The starting design is a nanobody directed at a bacterial excisionase.

Target sequence: MTTERWASVEDVARHLGVAKDSVYRWIETRSLPAHKIRRLWKFQLSEVDEWVRAGGADAHDGAAKGGPR

Starting design: QVQLVESGGGLVQAGGSLKVSCAASGRTSLINAMAWFRQAPGKEREFVSGINWDGDAKYADSVKGRFTISRDNTKNTVSLQMDSLKPEDTAVYYCAASIRDDDYLYNERLYNYWGQGTQVTVSS

Folding the sequences together gives this model.
Amino acid sequence: MTTERWASVEDVARHLGVAKDSVYRWIETRSLPAHKIRRLWKFQLSEVDEWVRAGGADAHDGAAKGGPR
Amino acid sequence: QVQLVESGGGLVQAGGSLKVSCAASGRTSLINAMAWFRQAPGKEREFVSGINWDGDAKYADSVKGRFTISRDNTKNTVSLQMDSLKPEDTAVYYCAASIRDDDYLYNERLYNYWGQGTQVTVSS
């Protein structure tokens, strides 16, 4: 039985094939499922994959109905 | 979205003291670090001081021993106590906040949110 390890921002960027800056932006704007351990962002890649499959990376913003970009 | 508002700027005589404060509002749980930068007329903006969530503070060499950064645990506020002020400290002081979790407080490009700035003028 393998316990899923905590992934860093760099790990998520590598996993998704994007820049680290995109990962930070998605935490802020697109509800990328992130956890905060002290001052470090940590992720479960299974949650990230679910978020991708639900169209999270293609969402226009995390804002209310007021102004997608 | 995080909003930052500075206060406490003004005119002070050389050798005097001034305290500037920065209040964060909105999604403040995104913030890992806060810092003060300053820009004098005709100069590039420079790092002054920064502090992480757990209280680790850093200072530019030019202000060490004179300036103290602190965070108010009951508010989303960071303050900069500026003692022994010199005319060279005259600048617009900017509050900045970062979502990033690397411990690289000096680099202004890594800060996501910025206040409008507050003027500090030190007369000779």

Numbering is sequential along each chain rather than by an antibody scheme, and residues belong to the nanobody unless marked as the target's. All structures and outcomes here come from a structural model and are plausible predictions, not measurements.

CDR3 lies across a target helix bearing Lys20, Asp21, Tyr24 and Glu28, and reaches the strand bearing the target's Leu40 and Trp41. CDR1 hydrogen-bonds to the target's Lys36 and rests against its Glu28 and Trp41, while CDR2 meets Arg39 in a target loop. Each step mutates the parent sequence, meaning the best design so far.

The first step puts proline in place of Ala33, tyrosine in place of Trp53 and asparagine in place of Asp56. Ala33 has no steady contact, Trp53 grazes the target's Lys36, and Asp56 grazes its Arg39. Predicted binding is unchanged, and the parent stays. The pose shifts: Tyr53 lies against the target's Arg39, and CDR1 trades some hydrogen bonds for others, perhaps an even exchange.

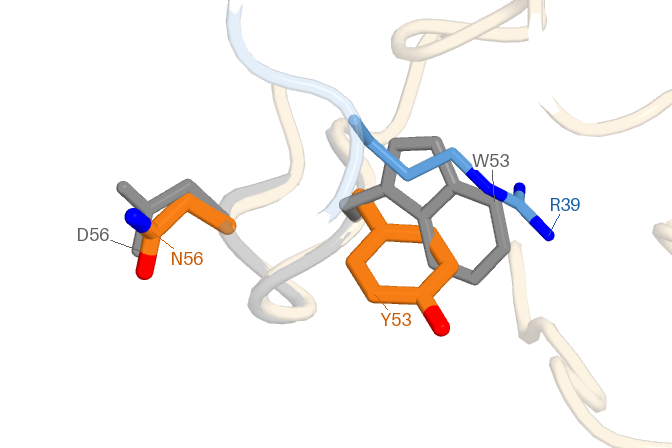
Tyr53 and Asn56 near target Arg39, with the old binder laid onto the new pose; old side chains are gray, new ones orange and target residues blue. Here and below, any dashes link polar atoms that lie close in one sampled model; the text follows the consensus of the predictions, so the two can differ.

Next come glutamate in place of Asp54, which forms a salt bridge with the target's Arg39, and leucine in place of Arg100. That arginine pairs with the target's Asp21 and leans on its Tyr24, close to its like-charged Lys20. The variant scores below the parent and is dropped. No reliable pose emerges. Glutamate preserves the negative charge, so leucine's inability to form a salt bridge is the likelier cause.

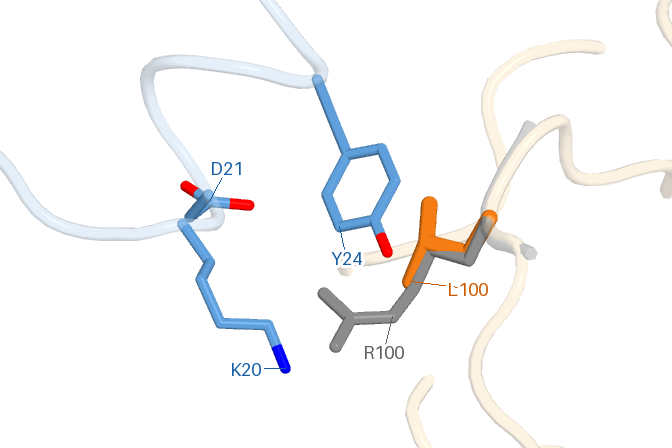
Leucine in place of Arg100, with target Lys20, Asp21 and Tyr24.

The third step tries phenylalanine in place of Leu30, which rests on the target's Glu28 and Trp41, and asparagine in place of the peripheral Asp56. It ranks about level with the parent, which is retained. Phe30 keeps the Trp41 contact and Ile99 takes up packing on the target's Glu28, though Arg27 loses its hydrogen bond there. The ring appears to be tolerated.

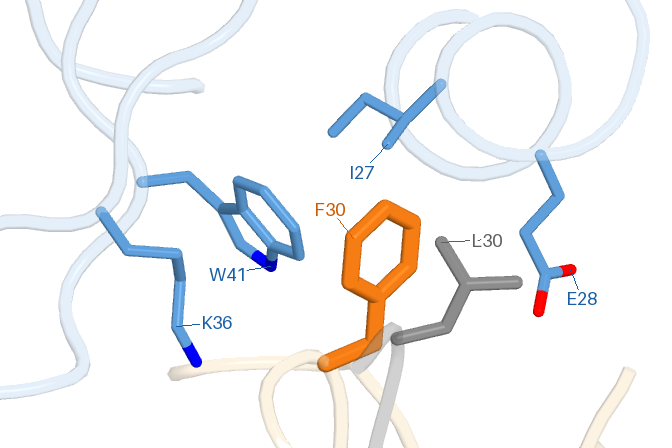
Phenylalanine in place of Leu30, with target Ile27, Glu28, Lys36 and Trp41.

The fourth step combines serine in place of Asn52, leucine in place of Ile99 and tyrosine in place of Arg100. Asn52 touches the target's Arg39, Ile99 lies on its Tyr24 and makes a backbone hydrogen bond to its Trp41, and Arg100 pairs with its Asp21. Predicted binding is reduced, so the parent stands. The pose is uncertain. Losing Arg100's charge may again matter, but the mutations cannot be separated.

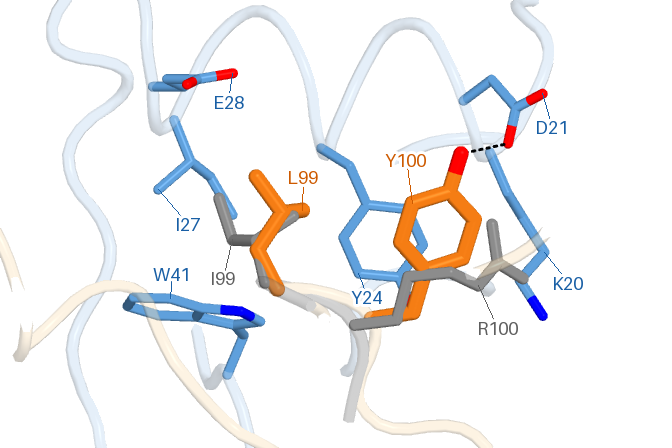
Leu99 and Tyr100, with target Lys20, Asp21, Tyr24, Ile27, Glu28 and Trp41.

The fifth step introduces glutamine in place of Ser29, tryptophan in place of Asn52 and methionine in place of Asp101. Ser29's backbone bonds to the target's Lys36, and Asn52 touches its Arg39. Asp101 hydrogen-bonds to the target's Tyr24 and Trp41 backbone while nestling against its Leu40 and Trp41. The variant ranks far lower and is discarded, with no dependable pose. Methionine cannot reproduce the carboxylate's hydrogen bonds, and tryptophan may crowd the target loop.

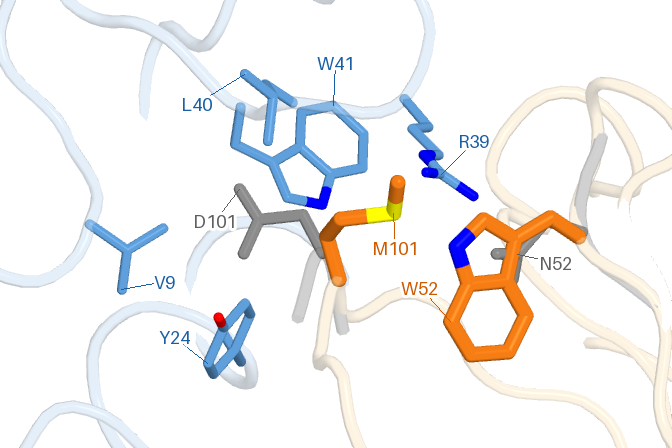
Met101 and Trp52, laid onto the earlier pose, with target Val9, Tyr24, Arg39, Leu40 and Trp41.

Glutamine in place of Ser29, whose backbone bonds to the target's Lys36, is then paired with arginine in place of Asn112, which has no steady contact. Predicted binding is improved, and both mutations are carried forward. Gln29 keeps the backbone bond. Arg112 packs and forms a salt bridge with the target's Glu28, which Ile99 now also touches. The new charge pair plausibly outweighs repulsion from the target's nearby Arg25.

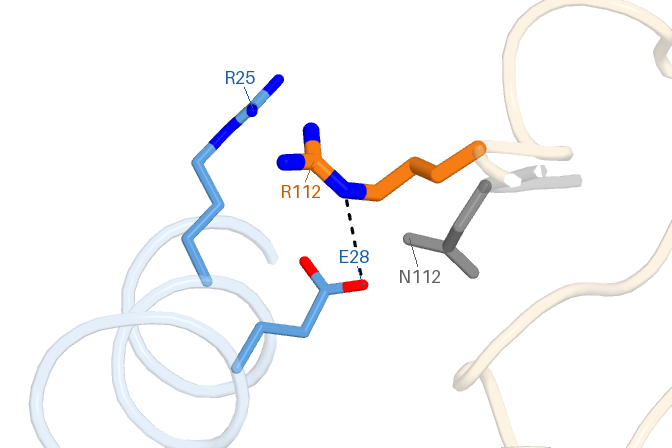
Arginine in place of Asn112, with target Arg25 and Glu28.

The seventh step uses tyrosine in place of both Arg27 and Gln29, and alanine in place of Arg100. The old residues bond to the target's Glu28 backbone, Lys36 and Asp21, respectively. This variant is predicted to bind more weakly and is set aside. Tyr29 adds contacts with the target's Lys36 and Trp41, but Tyr27 has no steady partner and Ala100 retains only the packing on its Tyr24. The lost polar bonds probably cost more than the ring supplies.

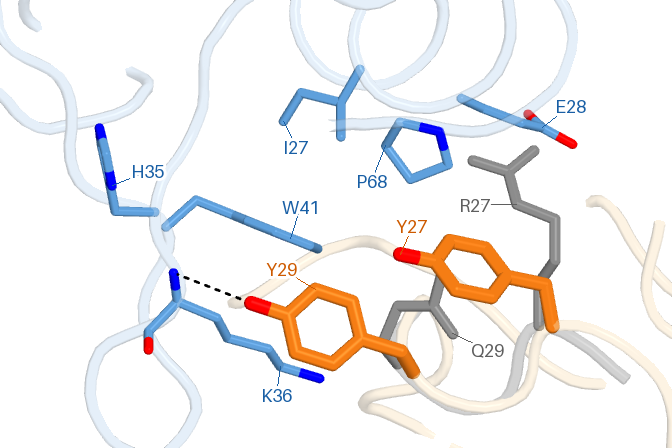
Tyr27 and Tyr29, with target Ile27, Glu28, His35, Lys36, Trp41 and Pro68.

The eighth step has leucine in place of Asp101, the hydrogen-bond partner of the target's Tyr24 and Trp41, and tyrosine in place of Asp102, which brushes its Lys20 and Tyr24. It scores far below the parent and is not kept. The model cannot place it with confidence. Leucine is roughly aspartate's shape, which suggests that the site needs polarity, although the second lost negative charge may contribute.

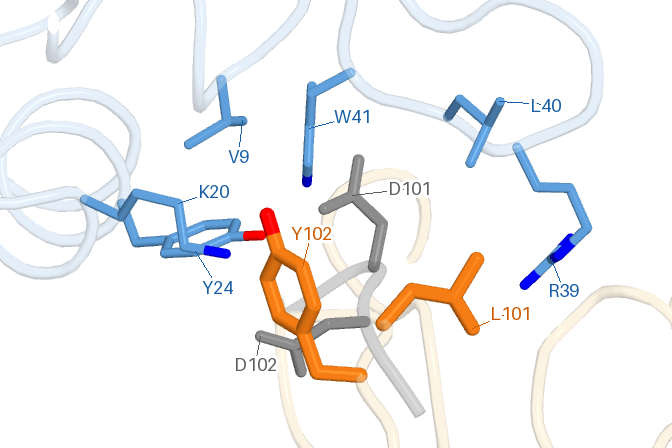
Leu101 and Tyr102, laid onto the earlier pose, with target Val9, Lys20, Tyr24, Arg39, Leu40 and Trp41.

The ninth step brings glutamate in place of Gln29, phenylalanine in place of Asn32 and aspartate in place of Trp53. Gln29 and Asn32 hydrogen-bond to the target's Lys36, and in this parent Trp53 rests on its Arg39 and Leu40. The combination is predicted to weaken binding and is dropped. Glu29 keeps the backbone bond, Phe32 packs broadly, and Asp53 pairs with the target's Lys36. However, Asn32's hydrogen bond is gone and Ile99 leaves the target's Ile27, Glu28 and Trp41, suggesting that the new contacts displace more useful ones.

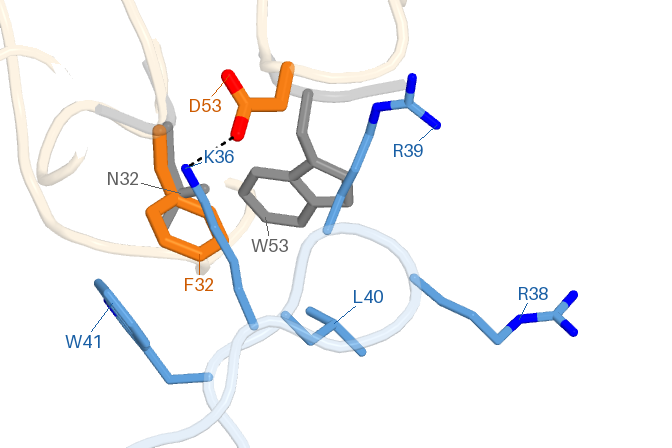
Phe32 and Asp53, with target Lys36, Arg38, Arg39, Leu40 and Trp41.

Tyrosine in place of Asp101 follows, together with asparagine in place of Arg112. These remove the carboxylate bonded to the target's Tyr24 and Trp41 and the positive charge paired with its Glu28. Predicted binding is sharply reduced, and the parent remains. No trustworthy pose is found. Asn112 gave a defined pose in the starting design, so the bulky ring at 101 is the stronger suspect.

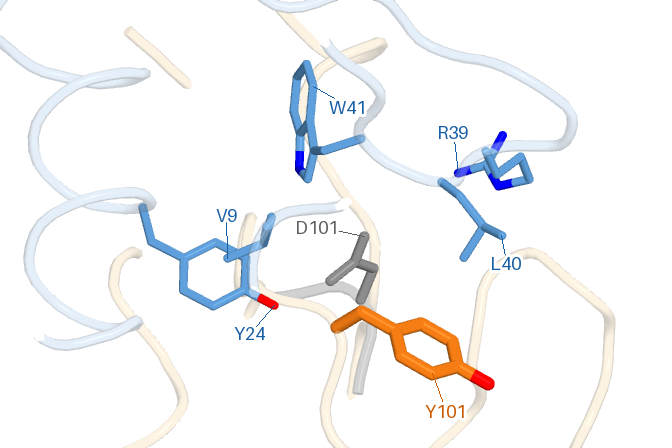
Tyr101, laid onto the earlier pose, with target Val9, Tyr24, Arg39, Leu40 and Trp41.

The eleventh step puts glycine in place of Arg27, which bonds to the target's Glu28 backbone, and glutamate in place of Asp102, which only skims its Lys20 and Tyr24. The ranking is essentially unchanged, as is the parent. Gly27 loses the bond, while the longer Glu102 forms a salt bridge with the target's Lys20 and Arg112 gains one with its Asp21. The gains and the loss may cancel.

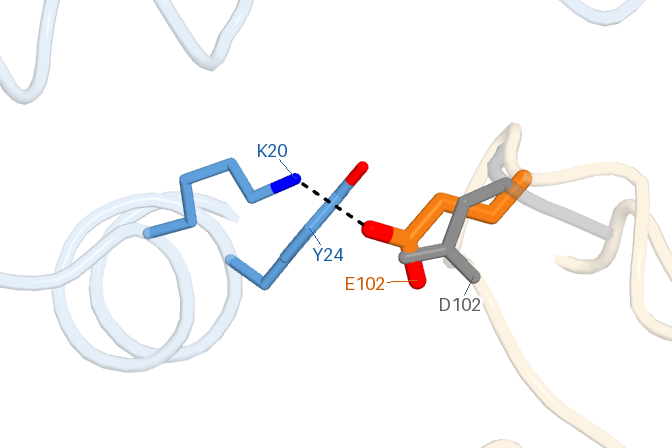
Glutamate in place of Asp102, with target Lys20 and Tyr24.

The twelfth step tests tyrosine in place of Arg27 and asparagine in place of Arg112, which engage the backbone and side chain of the target's Glu28, respectively. The variant ranks lower and is not adopted. Tyr27 makes no lasting contact, Asn112 hydrogen-bonds to the target's Glu28, and Ile99 slips off its Glu28 and Trp41. A neutral amide seems an incomplete substitute for the salt bridge, though Tyr27 may share the cost.

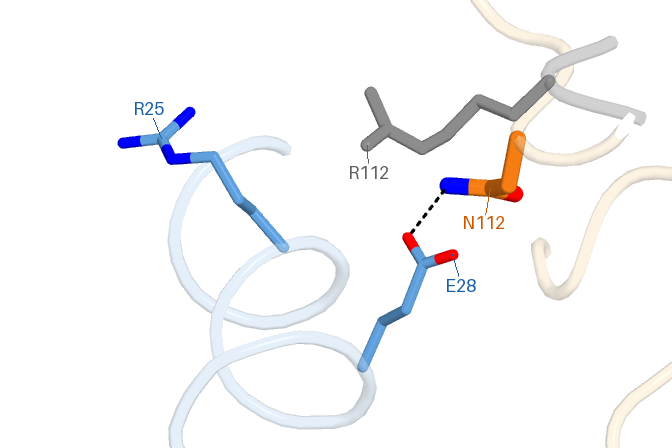
Asparagine in place of Arg112, with target Arg25 and Glu28.

The thirteenth step is a single mutation, lysine in place of Tyr113, which hydrogen-bonds to the target's Glu28. It is predicted to strengthen binding and enters the parent sequence. Lys113 hardly reaches that glutamate, while Arg112 gives up packing on it and adds a salt bridge to the target's Asp21. Removing the ring may give Arg112 room, but the same bridge appeared in the eleventh step without net benefit, so the contacts explain the gain only partly.

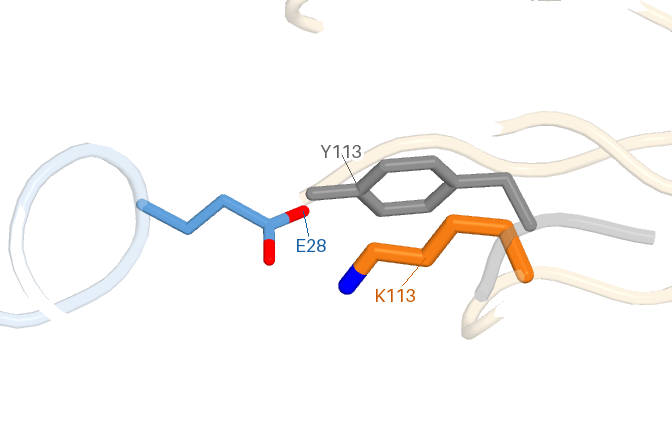
Lysine in place of Tyr113, with target Glu28.

Next are tryptophan in place of Leu30, glycine in place of Ala33 and glutamate in place of Asp54. Leu30 rests on the target's Trp41, Ala33 has no steady contact, and Asp54 here pairs with the target's Arg38 and Arg39. The variant scores above the parent and replaces it. Trp30 spans the target's Ile27 and Trp41, Glu54 keeps the Arg39 salt bridge, and Asp101 adds a backbone bond to the target's Tyr24. Ile31 and Asp103 lose polar contacts. Fuller coverage of the hydrophobic patch is a plausible, though not isolated, cause.

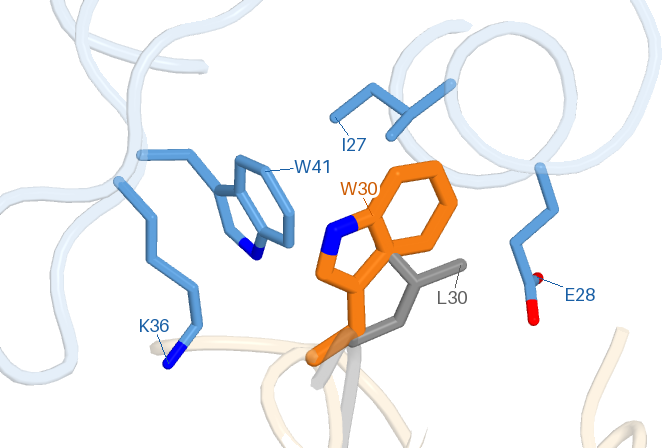
Tryptophan in place of Leu30, with target Ile27, Glu28, Lys36 and Trp41.

The fifteenth step puts tryptophan in place of both Asn32 and Arg100. Asn32 hydrogen-bonds to the target's Lys36 and Arg39 backbone, and Arg100 pairs with its Asp21. The design is predicted to bind much more weakly and is discarded. Its pose is unresolved, probably because large rings replace specific polar interactions at two separate parts of the interface.

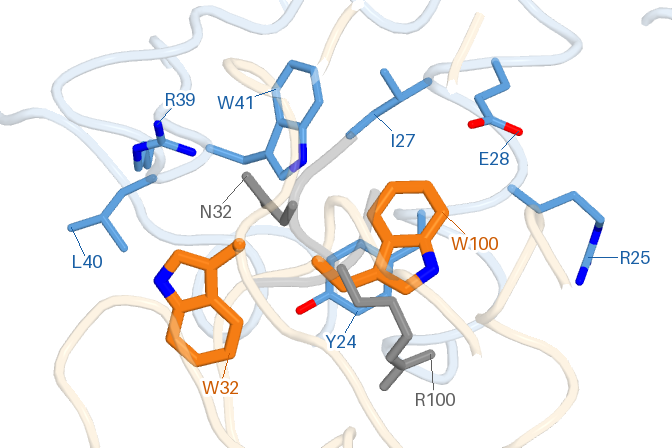
Trp32 and Trp100, with target Tyr24, Arg25, Ile27, Glu28, Arg39, Leu40 and Trp41.

The sixteenth step places phenylalanine in place of Tyr111, which has no steady contact, and asparagine in place of Lys113, which grazes the target's Glu28. The variant ranks higher and becomes the parent sequence. Phe111 also stays clear of the target, whereas Asn113 hydrogen-bonds to its Glu28. The compact amide may restore that bond without tyrosine's bulk, although an indirect effect of Phe111 is possible.

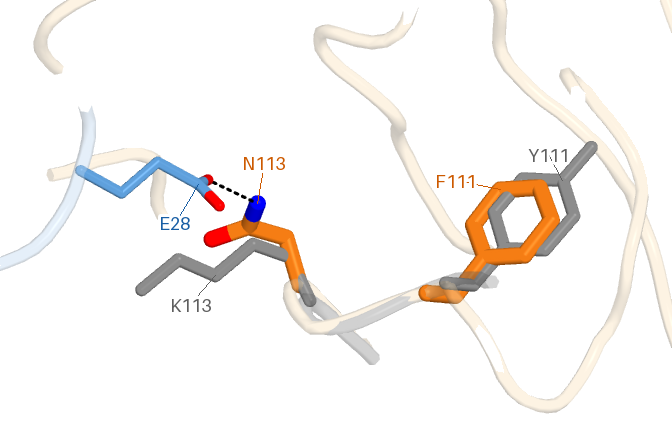
Phe111 and Asn113, with target Glu28.

The seventeenth step tries proline in place of Ile99 and asparagine in place of Asp101. Both old residues hydrogen-bond to the target's Trp41; Ile99 also covers its Tyr24, Ile27 and Glu28, and Asp101 bonds to its Tyr24. The variant scores far below the parent and is dropped, with no reliable pose. Proline lacks a backbone NH and asparagine lacks the charge, so either could disrupt this hydrogen-bond network.

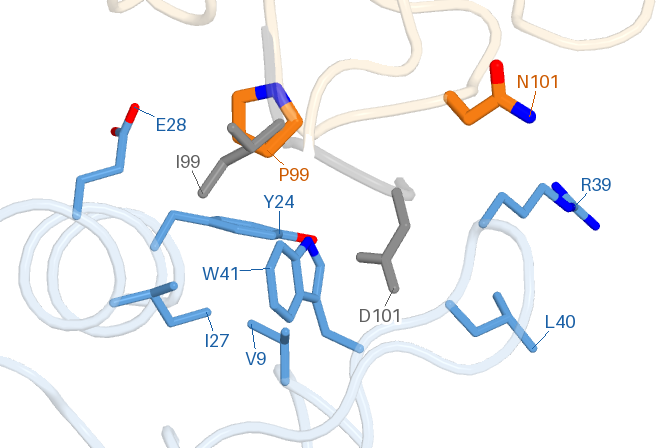
Pro99 and Asn101, laid onto the earlier pose, with target Val9, Tyr24, Ile27, Glu28, Arg39, Leu40 and Trp41.

The best design is that of the sixteenth step, carrying Gln29, Trp30, Gly33, Glu54, Phe111, Arg112 and Asn113. It ranks far above the starting design, and its interface is predicted with confidence.

Final design: QVQLVESGGGLVQAGGSLKVSCAASGRTQWINGMAWFRQAPGKEREFVSGINWEGDAKYADSVKGRFTISRDNTKNTVSLQMDSLKPEDTAVYYCAASIRDDDYLYNERLFRNWGQGTQVTVSS

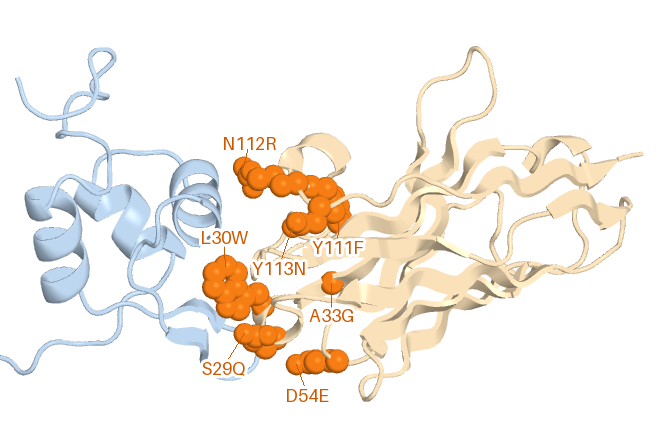
The final complex, with the target pale blue, the binder pale orange and side chains that differ from the start as orange spheres.

The predictions favor a binder centered on the target's Tyr24 and Trp41, with Ile99 supplying hydrophobic packing and a backbone bond, and Asp101 a compact, charged hydrogen-bond acceptor. A large aromatic at position 30 suits the adjoining patch around the target's Ile27. Along the target helix, the favored residues are Arg100 for Asp21, Arg112 for both Asp21 and Glu28, and a small amide at 113 for Glu28, while an acid at 102 can pair with Lys20. The target's basic Lys36 and Arg39 are well served by the backbone at 29, asparagine at 32, tryptophan at 53 and an acid at 54.

The predictions argue against replacing Asn32, Asn52, Ile99, Arg100 or Asp101. Every variant altered at one of these ranks lower, most consistently by a large margin at 101, although each also carries other mutations. Above all, they disfavor trading an established salt bridge or side-chain hydrogen bond at these positions for hydrophobic bulk.